The target is a gamma-glutamylaminecyclotransferase-like protein from Ostreidae, the oyster family, and the sequence shown may be only one domain of it.

Target sequence: MNRIFVYGTLKNSQPNHFRLMDPGTGTTLFVGVGQTVEKYPLVIERSWNMPCLLHVPGTGWLEKGEIYDVDDEKMKFLDYFEDHPEMYTRTLISAEHSKDTRCSNPDSQSSAPKSKETQSNSRSDCWCYFYNDRDSVRDLPHIDVYDSKGEHGLEYDASIDAEFDENKKS

The binder is a nanobody of 117 residues, numbered here sequentially along the chain.

Starting binder sequence: QVQLQESGGGLVQPGGSLRLSCAASGSDIENEQMGWYRQAPGKQREPVAISPFVDMKDYAEPVKGRFTISRDNAQNKVYLQMNSLKPEDTAVYYCWLQETLDRSVSWGQGTQVTVSS

Predicted structure:
Amino acid sequence: MNRIFVYGTLKNSQPNHFRLMDPGTGTTLFVGVGQTVEKYPLVIERSWNMPCLLHVPGTGWLEKGEIYDVDDEKMKFLDYFEDHPEMYTRTLISAEHSKDTRCSNPDSQSSAPKSKETQSNSRSDCWCYFYNDRDSVRDLPHIDVYDSKGEHGLEYDASIDAEFDENKKS
Amino acid sequence: QVQLQESGGGLVQPGGSLRLSCAASGSDIENEQMGWYRQAPGKQREPVAISPFVDMKDYAEPVKGRFTISRDNAQNKVYLQMNSLKPEDTAVYYCWLQETLDRSVSWGQGTQVTVSS
Repeated sequence: MNRIFVYGTLKNSQPNHFRLMDPGTGTTLFVGVGQTVEKYPLVIERSWNMPCLLHVPGTGWLEKGEIYDVDDEKMKFLDYFEDHPEMYTRTLISAEHSKDTRCSNPDSQSSAPKSKETQSNSRSDCWCYFYNDRDSVRDLPHIDVYDSKGEHGLEYDASIDAEFDENKKS
Repeated sequence: QVQLQESGGGLVQPGGSLRLSCAASGSDIENEQMGWYRQAPGKQREPVAISPFVDMKDYAEPVKGRFTISRDNAQNKVYLQMNSLKPEDTAVYYCWLQETLDRSVSWGQGTQVTVSS
């Protein structure tokens, strides 16, 4: 299994989540929520309102996202979907897991974890897809969490995926 | 081996409601990934709803606000409540389950939903 960190349209409740979770394209297991250990710029580009994470460590924000384990078949599918390595390059990053990433008990909210400074969140190395064309998005605002229907008003334009869907059918 | 059996399909008028049920045997559903797909005649199977984790849910855009996925761990069942049904919702609906420990995927046999005046 390969561990991945997703920050954009593949997240739960985002436009492409079903592509990540589709059992027909390989195995994907939800691990939990987390954030990057390093800061990275996350921007929304303006052609399709697509989230683009930039490999400029130390700039931007600690990015909130989700952590999954995927098999080699799913990784090949994701590389194809992300047009790796042409549009996105996947790179290993360190992600910090939330303490409550696999909710096991409804009562856990009433017992909100005691002081976190003595309980360490786990960290793991995760593959993460970084957008290659940094110059095209250099001046766009940085965000720390992506939501296609967020307050920014830049709802993801799924028409970018139409050619991918047509080629997949063939 | 997990076995899944759907029920609750049928013929309904546009604007009506149906509740699909999926009974699981061979595994407890509480910690498993589950969802609903559908397949209309001549089309590929497409996602409808998913629950990758307890209290996590997502829905395909055409059904958001109209469909709700839920679980009953005591009866080992998952449900799809379908409201405000449209003719384009006509399809065979399949539940699926993925076991987190051995990663195997199980599919139900499907239940027909027909929305027609």

The site on the target combines a polar loop (N12, S13, Q14), a helix offering H17, F18 and M21, a loop with D22 and P23, and strand residues T28, L29 and F30, with E66 and Y68 nearby. It therefore offers greasy surface edged by polar groups and exposed backbone. In the starting design, the side chain of binder Q33 in CDR1 hydrogen-bonds to the backbone of the target's T28 and F30. In CDR2, D58 does the same with the backbone of S13, while I50, P52, F53 and M56 cover the greasy patch. CDR3 reaches P23, T27 and L29. All structures and rankings here are model predictions, so real binding could turn out differently in an experiment.

The first mutant carries M56→F in CDR2, swapping a flexible greasy side chain for a flat aromatic one. It ranks worse than the starting design, which remains the current lead. M56 rests against the target's N12 and F30, and F56 touches the same two residues, so the contacts do not explain the drop.

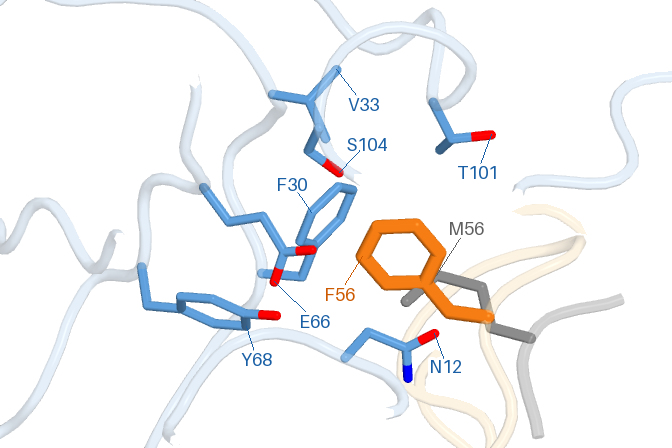
Close-up of M56→F, with the old side chain in gray, the new one in orange and target residues including N12, F30 and Y68 in blue. The close-ups each come from a single predicted structure, whose polar contacts are dashed; the text goes by what most predictions agree on, which may be fewer bonds.

Next comes R103→L in CDR3, which replaces a long, positively charged side chain with a shorter greasy one. Predicted affinity rises, and this mutant becomes the current lead. R103 lies against the target's M1, T27 and L29; L103 keeps the first two, while neighbouring T100 takes up contact with L29 and Q98 gains a hydrogen bond to the backbone of T28. A likely reason is that leucine suits these uncharged neighbours without the cost of partly burying a charge.

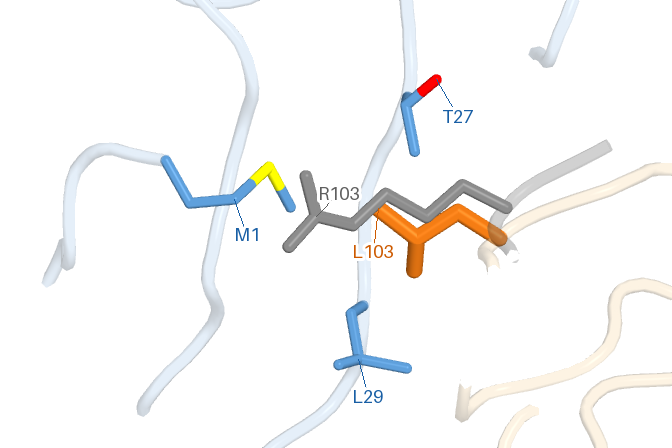
Close-up of R103→L beside target residues M1, T27 and L29.

The third mutant pairs F53→I in CDR2 with L103→R, which restores the original arginine in CDR3. It is predicted to bind far worse, and the current lead stands. F53 touches the target's F30 and T101, whereas I53 keeps only F30. R103 still meets M1 and T27, but hydrogen bonds from binder residues N31, K57 and Q98 disappear. The returning charge may account for part of the fall, though the pair cannot be separated.

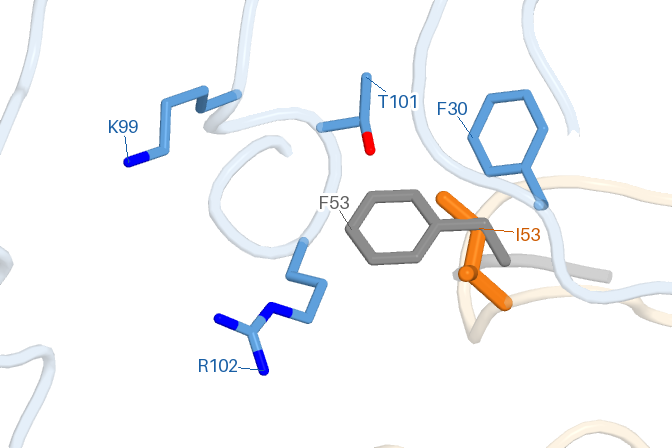
Close-up of F53→I near target residues F30, T101 and R102.

Two further changes come together: K57→I in CDR2 and V105→L at the end of CDR3. The pair ranks better and becomes the current lead. The backbone of K57 hydrogen-bonds to the target's N12 and S13; I57 gives that up and makes only marginal contact. V105 touches nothing steadily, but L105 reaches P23. The larger greasy side chain against proline is a plausible source of the gain, and it would have to outweigh the loss of Q98's hydrogen bond and of L103's contacts with M1 and T27. Neither change is tested alone.

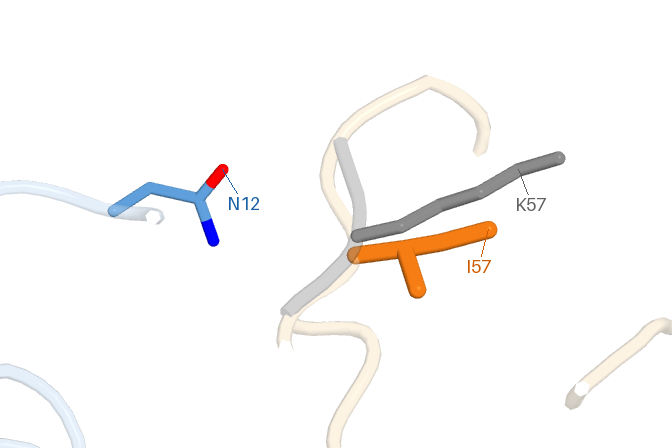
Close-up of K57→I near target residue N12.

N31→V in CDR1 and L101→I in CDR3 follow. Together they are predicted to be tolerated, ranking about level with the current lead, which is kept. The backbone of N31 hydrogen-bonds to the target's R102, and V31 loses that bond, while residue 101 has no steady contact before or after. The bond to R102 probably contributes little.

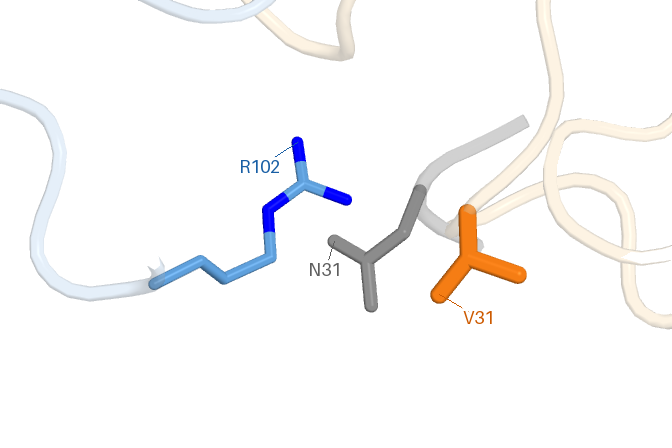
Close-up of N31→V near target residue R102.

The next mutant shortens two side chains, with F53→S in CDR2 and Q98→N in CDR3. The combination is predicted to be severely damaging, and the current lead is unchanged. S53 hardly reaches F30 and loses T101, while N98 makes only faint contact with the target's T27, T28 and L29, where Q98 sits firmly against L29. Q33 also loses its hydrogen bond to the backbone of F30. Lost reach at both positions is a reasonable explanation, but the share of each is unknown.

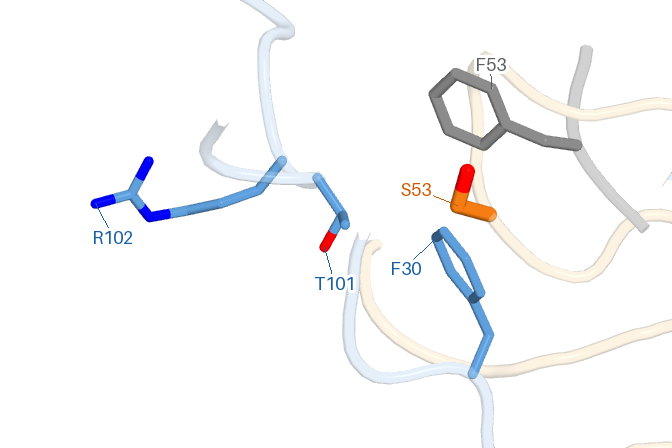
Close-up of F53→S near target residues F30, T101 and R102.

Now P52→L and F53→T, neighbours in CDR2, change together. Predicted affinity is higher, and this mutant takes over as the current lead. P52 touches only the target's M21, whereas L52 touches M21, F30 and Y68. T53 keeps F30 but not T101, and hydrogen bonds from N31 to R102 and from Y37 to D22 are lost. The broader greasy contact of L52 probably more than repays these losses, although the two changes are never separated.

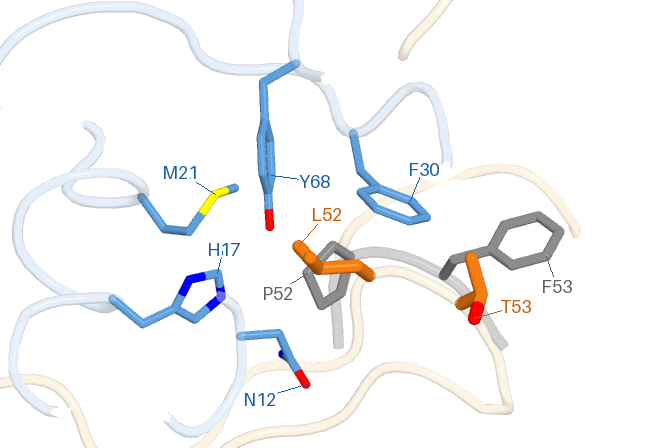
Close-up of P52→L and F53→T, with the old binder laid onto the new pose, near target residues M21, F30 and Y68.

In the next mutant, D55→E accompanies a second attempt at M56→F, both in CDR2. It ranks about the same as the current lead, which is retained. Residue 55 has no steady contact in either form. F56 keeps N12 and F30 and adds the target's V33, yet this brings no predicted gain.

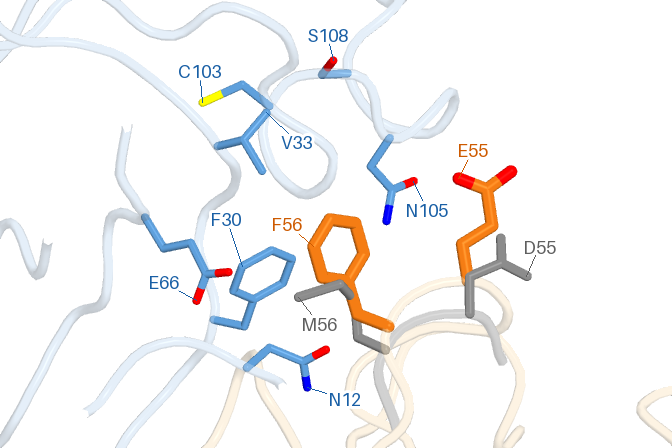
Close-up of M56→F and D55→E near target residues N12, F30 and V33.

L52→F in CDR2 is then joined by E99→K in CDR3, a reversal of charge. This mutant ranks far worse, and the current lead holds. L52 spans M21, F30 and Y68, and E99 only grazes L29, but the model finds no dependable placement for the mutant, so there are no new contacts to compare. The bulkier, stiffer phenylalanine may not fit where leucine does, but the lysine could equally be at fault.

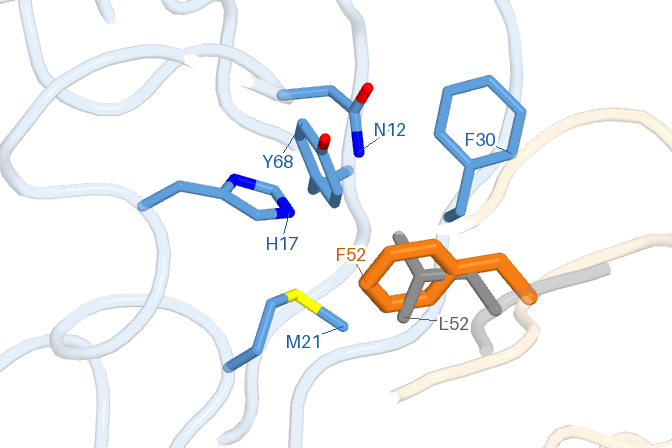
Close-up of L52→F near target residues M21, F30 and Y68.

D58→N, a single change in CDR2, removes a negative charge while barely altering size. It is predicted to bind worse, so the current lead stays. The side chain of D58 hydrogen-bonds to the backbone of the target's S13 and lies against S13, H17 and F18. N58 keeps H17 and F18 but loses S13 altogether. The missing hydrogen bond is the likeliest reason.

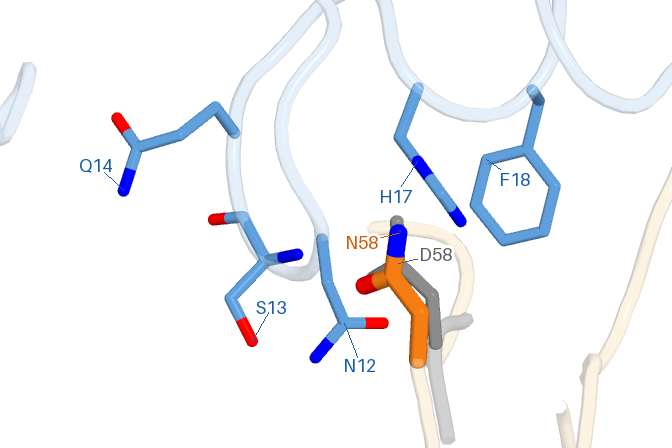
Close-up of D58→N near target residues S13, H17 and F18.

T53→N, also in CDR2 and also alone, exchanges one small polar side chain for another. Predicted affinity is essentially unchanged, and the current lead is kept. T53 rests on the target's F30, while N53 scarcely meets it, which suggests that this contact carries little weight in the current lead.

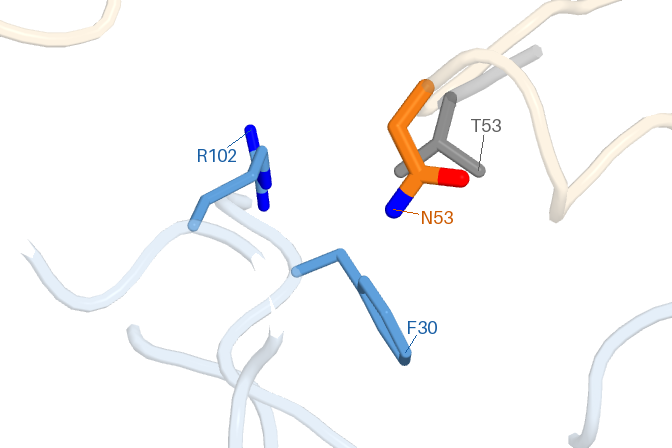
Close-up of T53→N near target residues F30 and R102.

Position 58 changes again, this time D58→T, which is uncharged but can still hydrogen-bond. The mutant ranks level with the current lead and does not replace it. T58 keeps the bond to the backbone of S13 and the contacts with S13, H17 and F18, and adds a hydrogen bond to N12. It seems that the link to S13 matters more here than the negative charge.

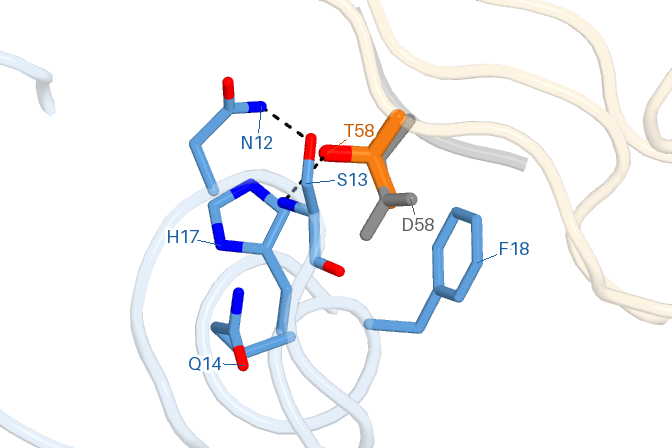
Close-up of D58→T near target residues N12, S13 and H17.

E99→I and L105→K, both in CDR3, come next. The pair is predicted to be neutral, and the current lead remains. I99 has no steady contact. L105 sits on P23; K105 stays there and adds hydrogen bonds to T27 and to the backbone of P23 and G26. Those polar links may make up for the lost greasy side chain.

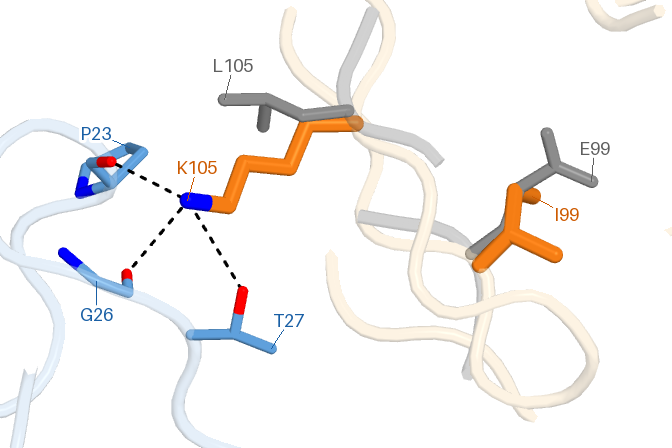
Close-up of L105→K and E99→I near target residues P23, G26 and T27.

D55→T and D58→E are then combined in CDR2. Predicted affinity falls, and the current lead is unchanged. Residue 55 again touches nothing steadily. E58 retains the negative charge and the contacts with S13, H17 and F18, but not the hydrogen bond to the backbone of S13. Glutamate's extra length may prevent that bond, though D55→T could also contribute.

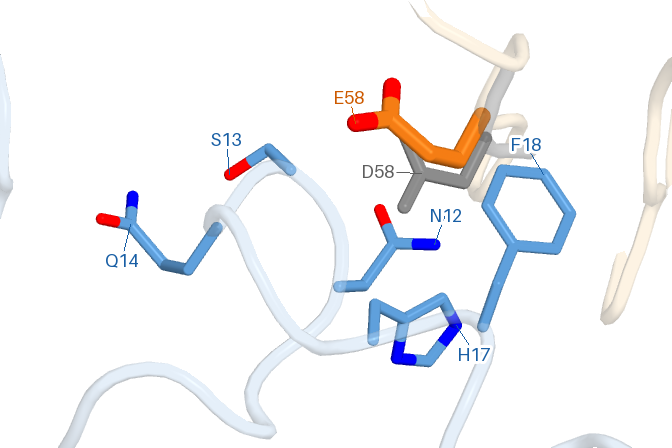
Close-up of D58→E near target residues S13, H17 and F18.

The last mutant joins Y59→P in CDR2 to L105→F in CDR3. It ranks worse, leaving the current lead in place. Y59 only brushes the target's F18, and P59 does not touch it; F105 still covers P23, as L105 does. The contacts explain little, but proline restricts the backbone and may disturb CDR2.

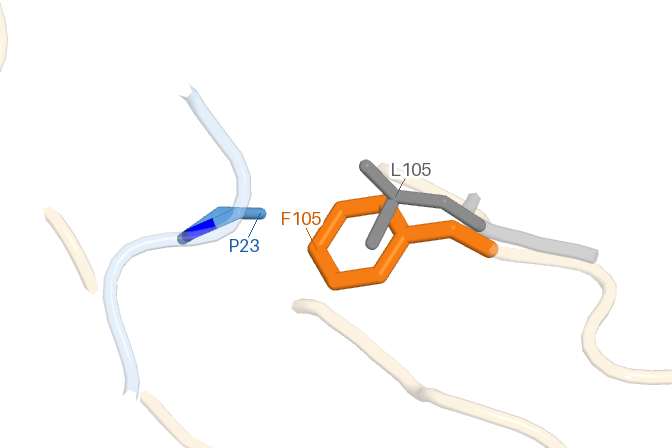
Close-up of L105→F near target residue P23.

The best design overall is thus the mutant that introduced L52 and T53, which also carries I57, L103 and L105. It ranks far better than the starting design.

Best binder sequence: QVQLQESGGGLVQPGGSLRLSCAASGSDIENEQMGWYRQAPGKQREPVAISLTVDMIDYAEPVKGRFTISRDNAQNKVYLQMNSLKPEDTAVYYCWLQETLDLSLSWGQGTQVTVSS

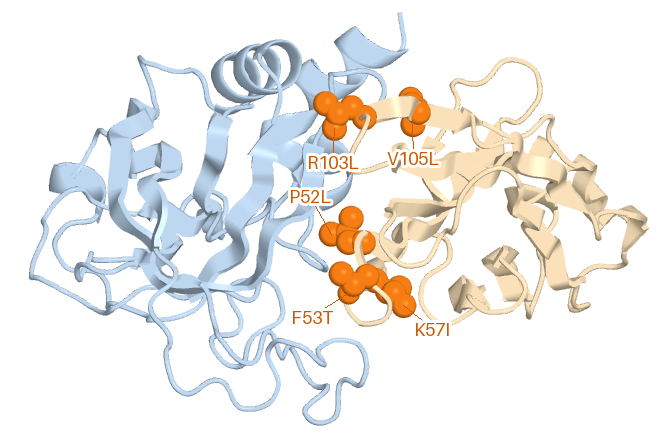
The whole final complex, with the target in pale blue, the binder in pale orange and the side chains that differ from the start as orange spheres.

For this target, the predictions favor a greasy CDR2 and CDR3 anchored by a few well-placed hydrogen bonds. Position 58 gives the clearest lesson: it needs a side chain that bonds to the backbone of S13, as aspartate and threonine do. Asparagine is best avoided, and glutamate probably so. At 52, leucine covers M21, F30 and Y68, while phenylalanine appears only in a failed pair. Position 53 accepts threonine or asparagine beside L52; isoleucine and serine fared badly, but always with a second change. Methionine is the safer choice at 56, since phenylalanine alone ranks worse and later brings no gain.

In CDR3, leucine is favored over arginine at 103. Position 105 wants a side chain that reaches P23, with leucine preferred and lysine apparently tolerated; phenylalanine is doubtful. Q98 is worth keeping, although its only replacement came paired with F53→S. Q33, untested, looks valuable for its bonds to the backbone of T28 and F30. The backbone bonds from positions 31 and 57 seem dispensable, since mutants without them hold level or improve.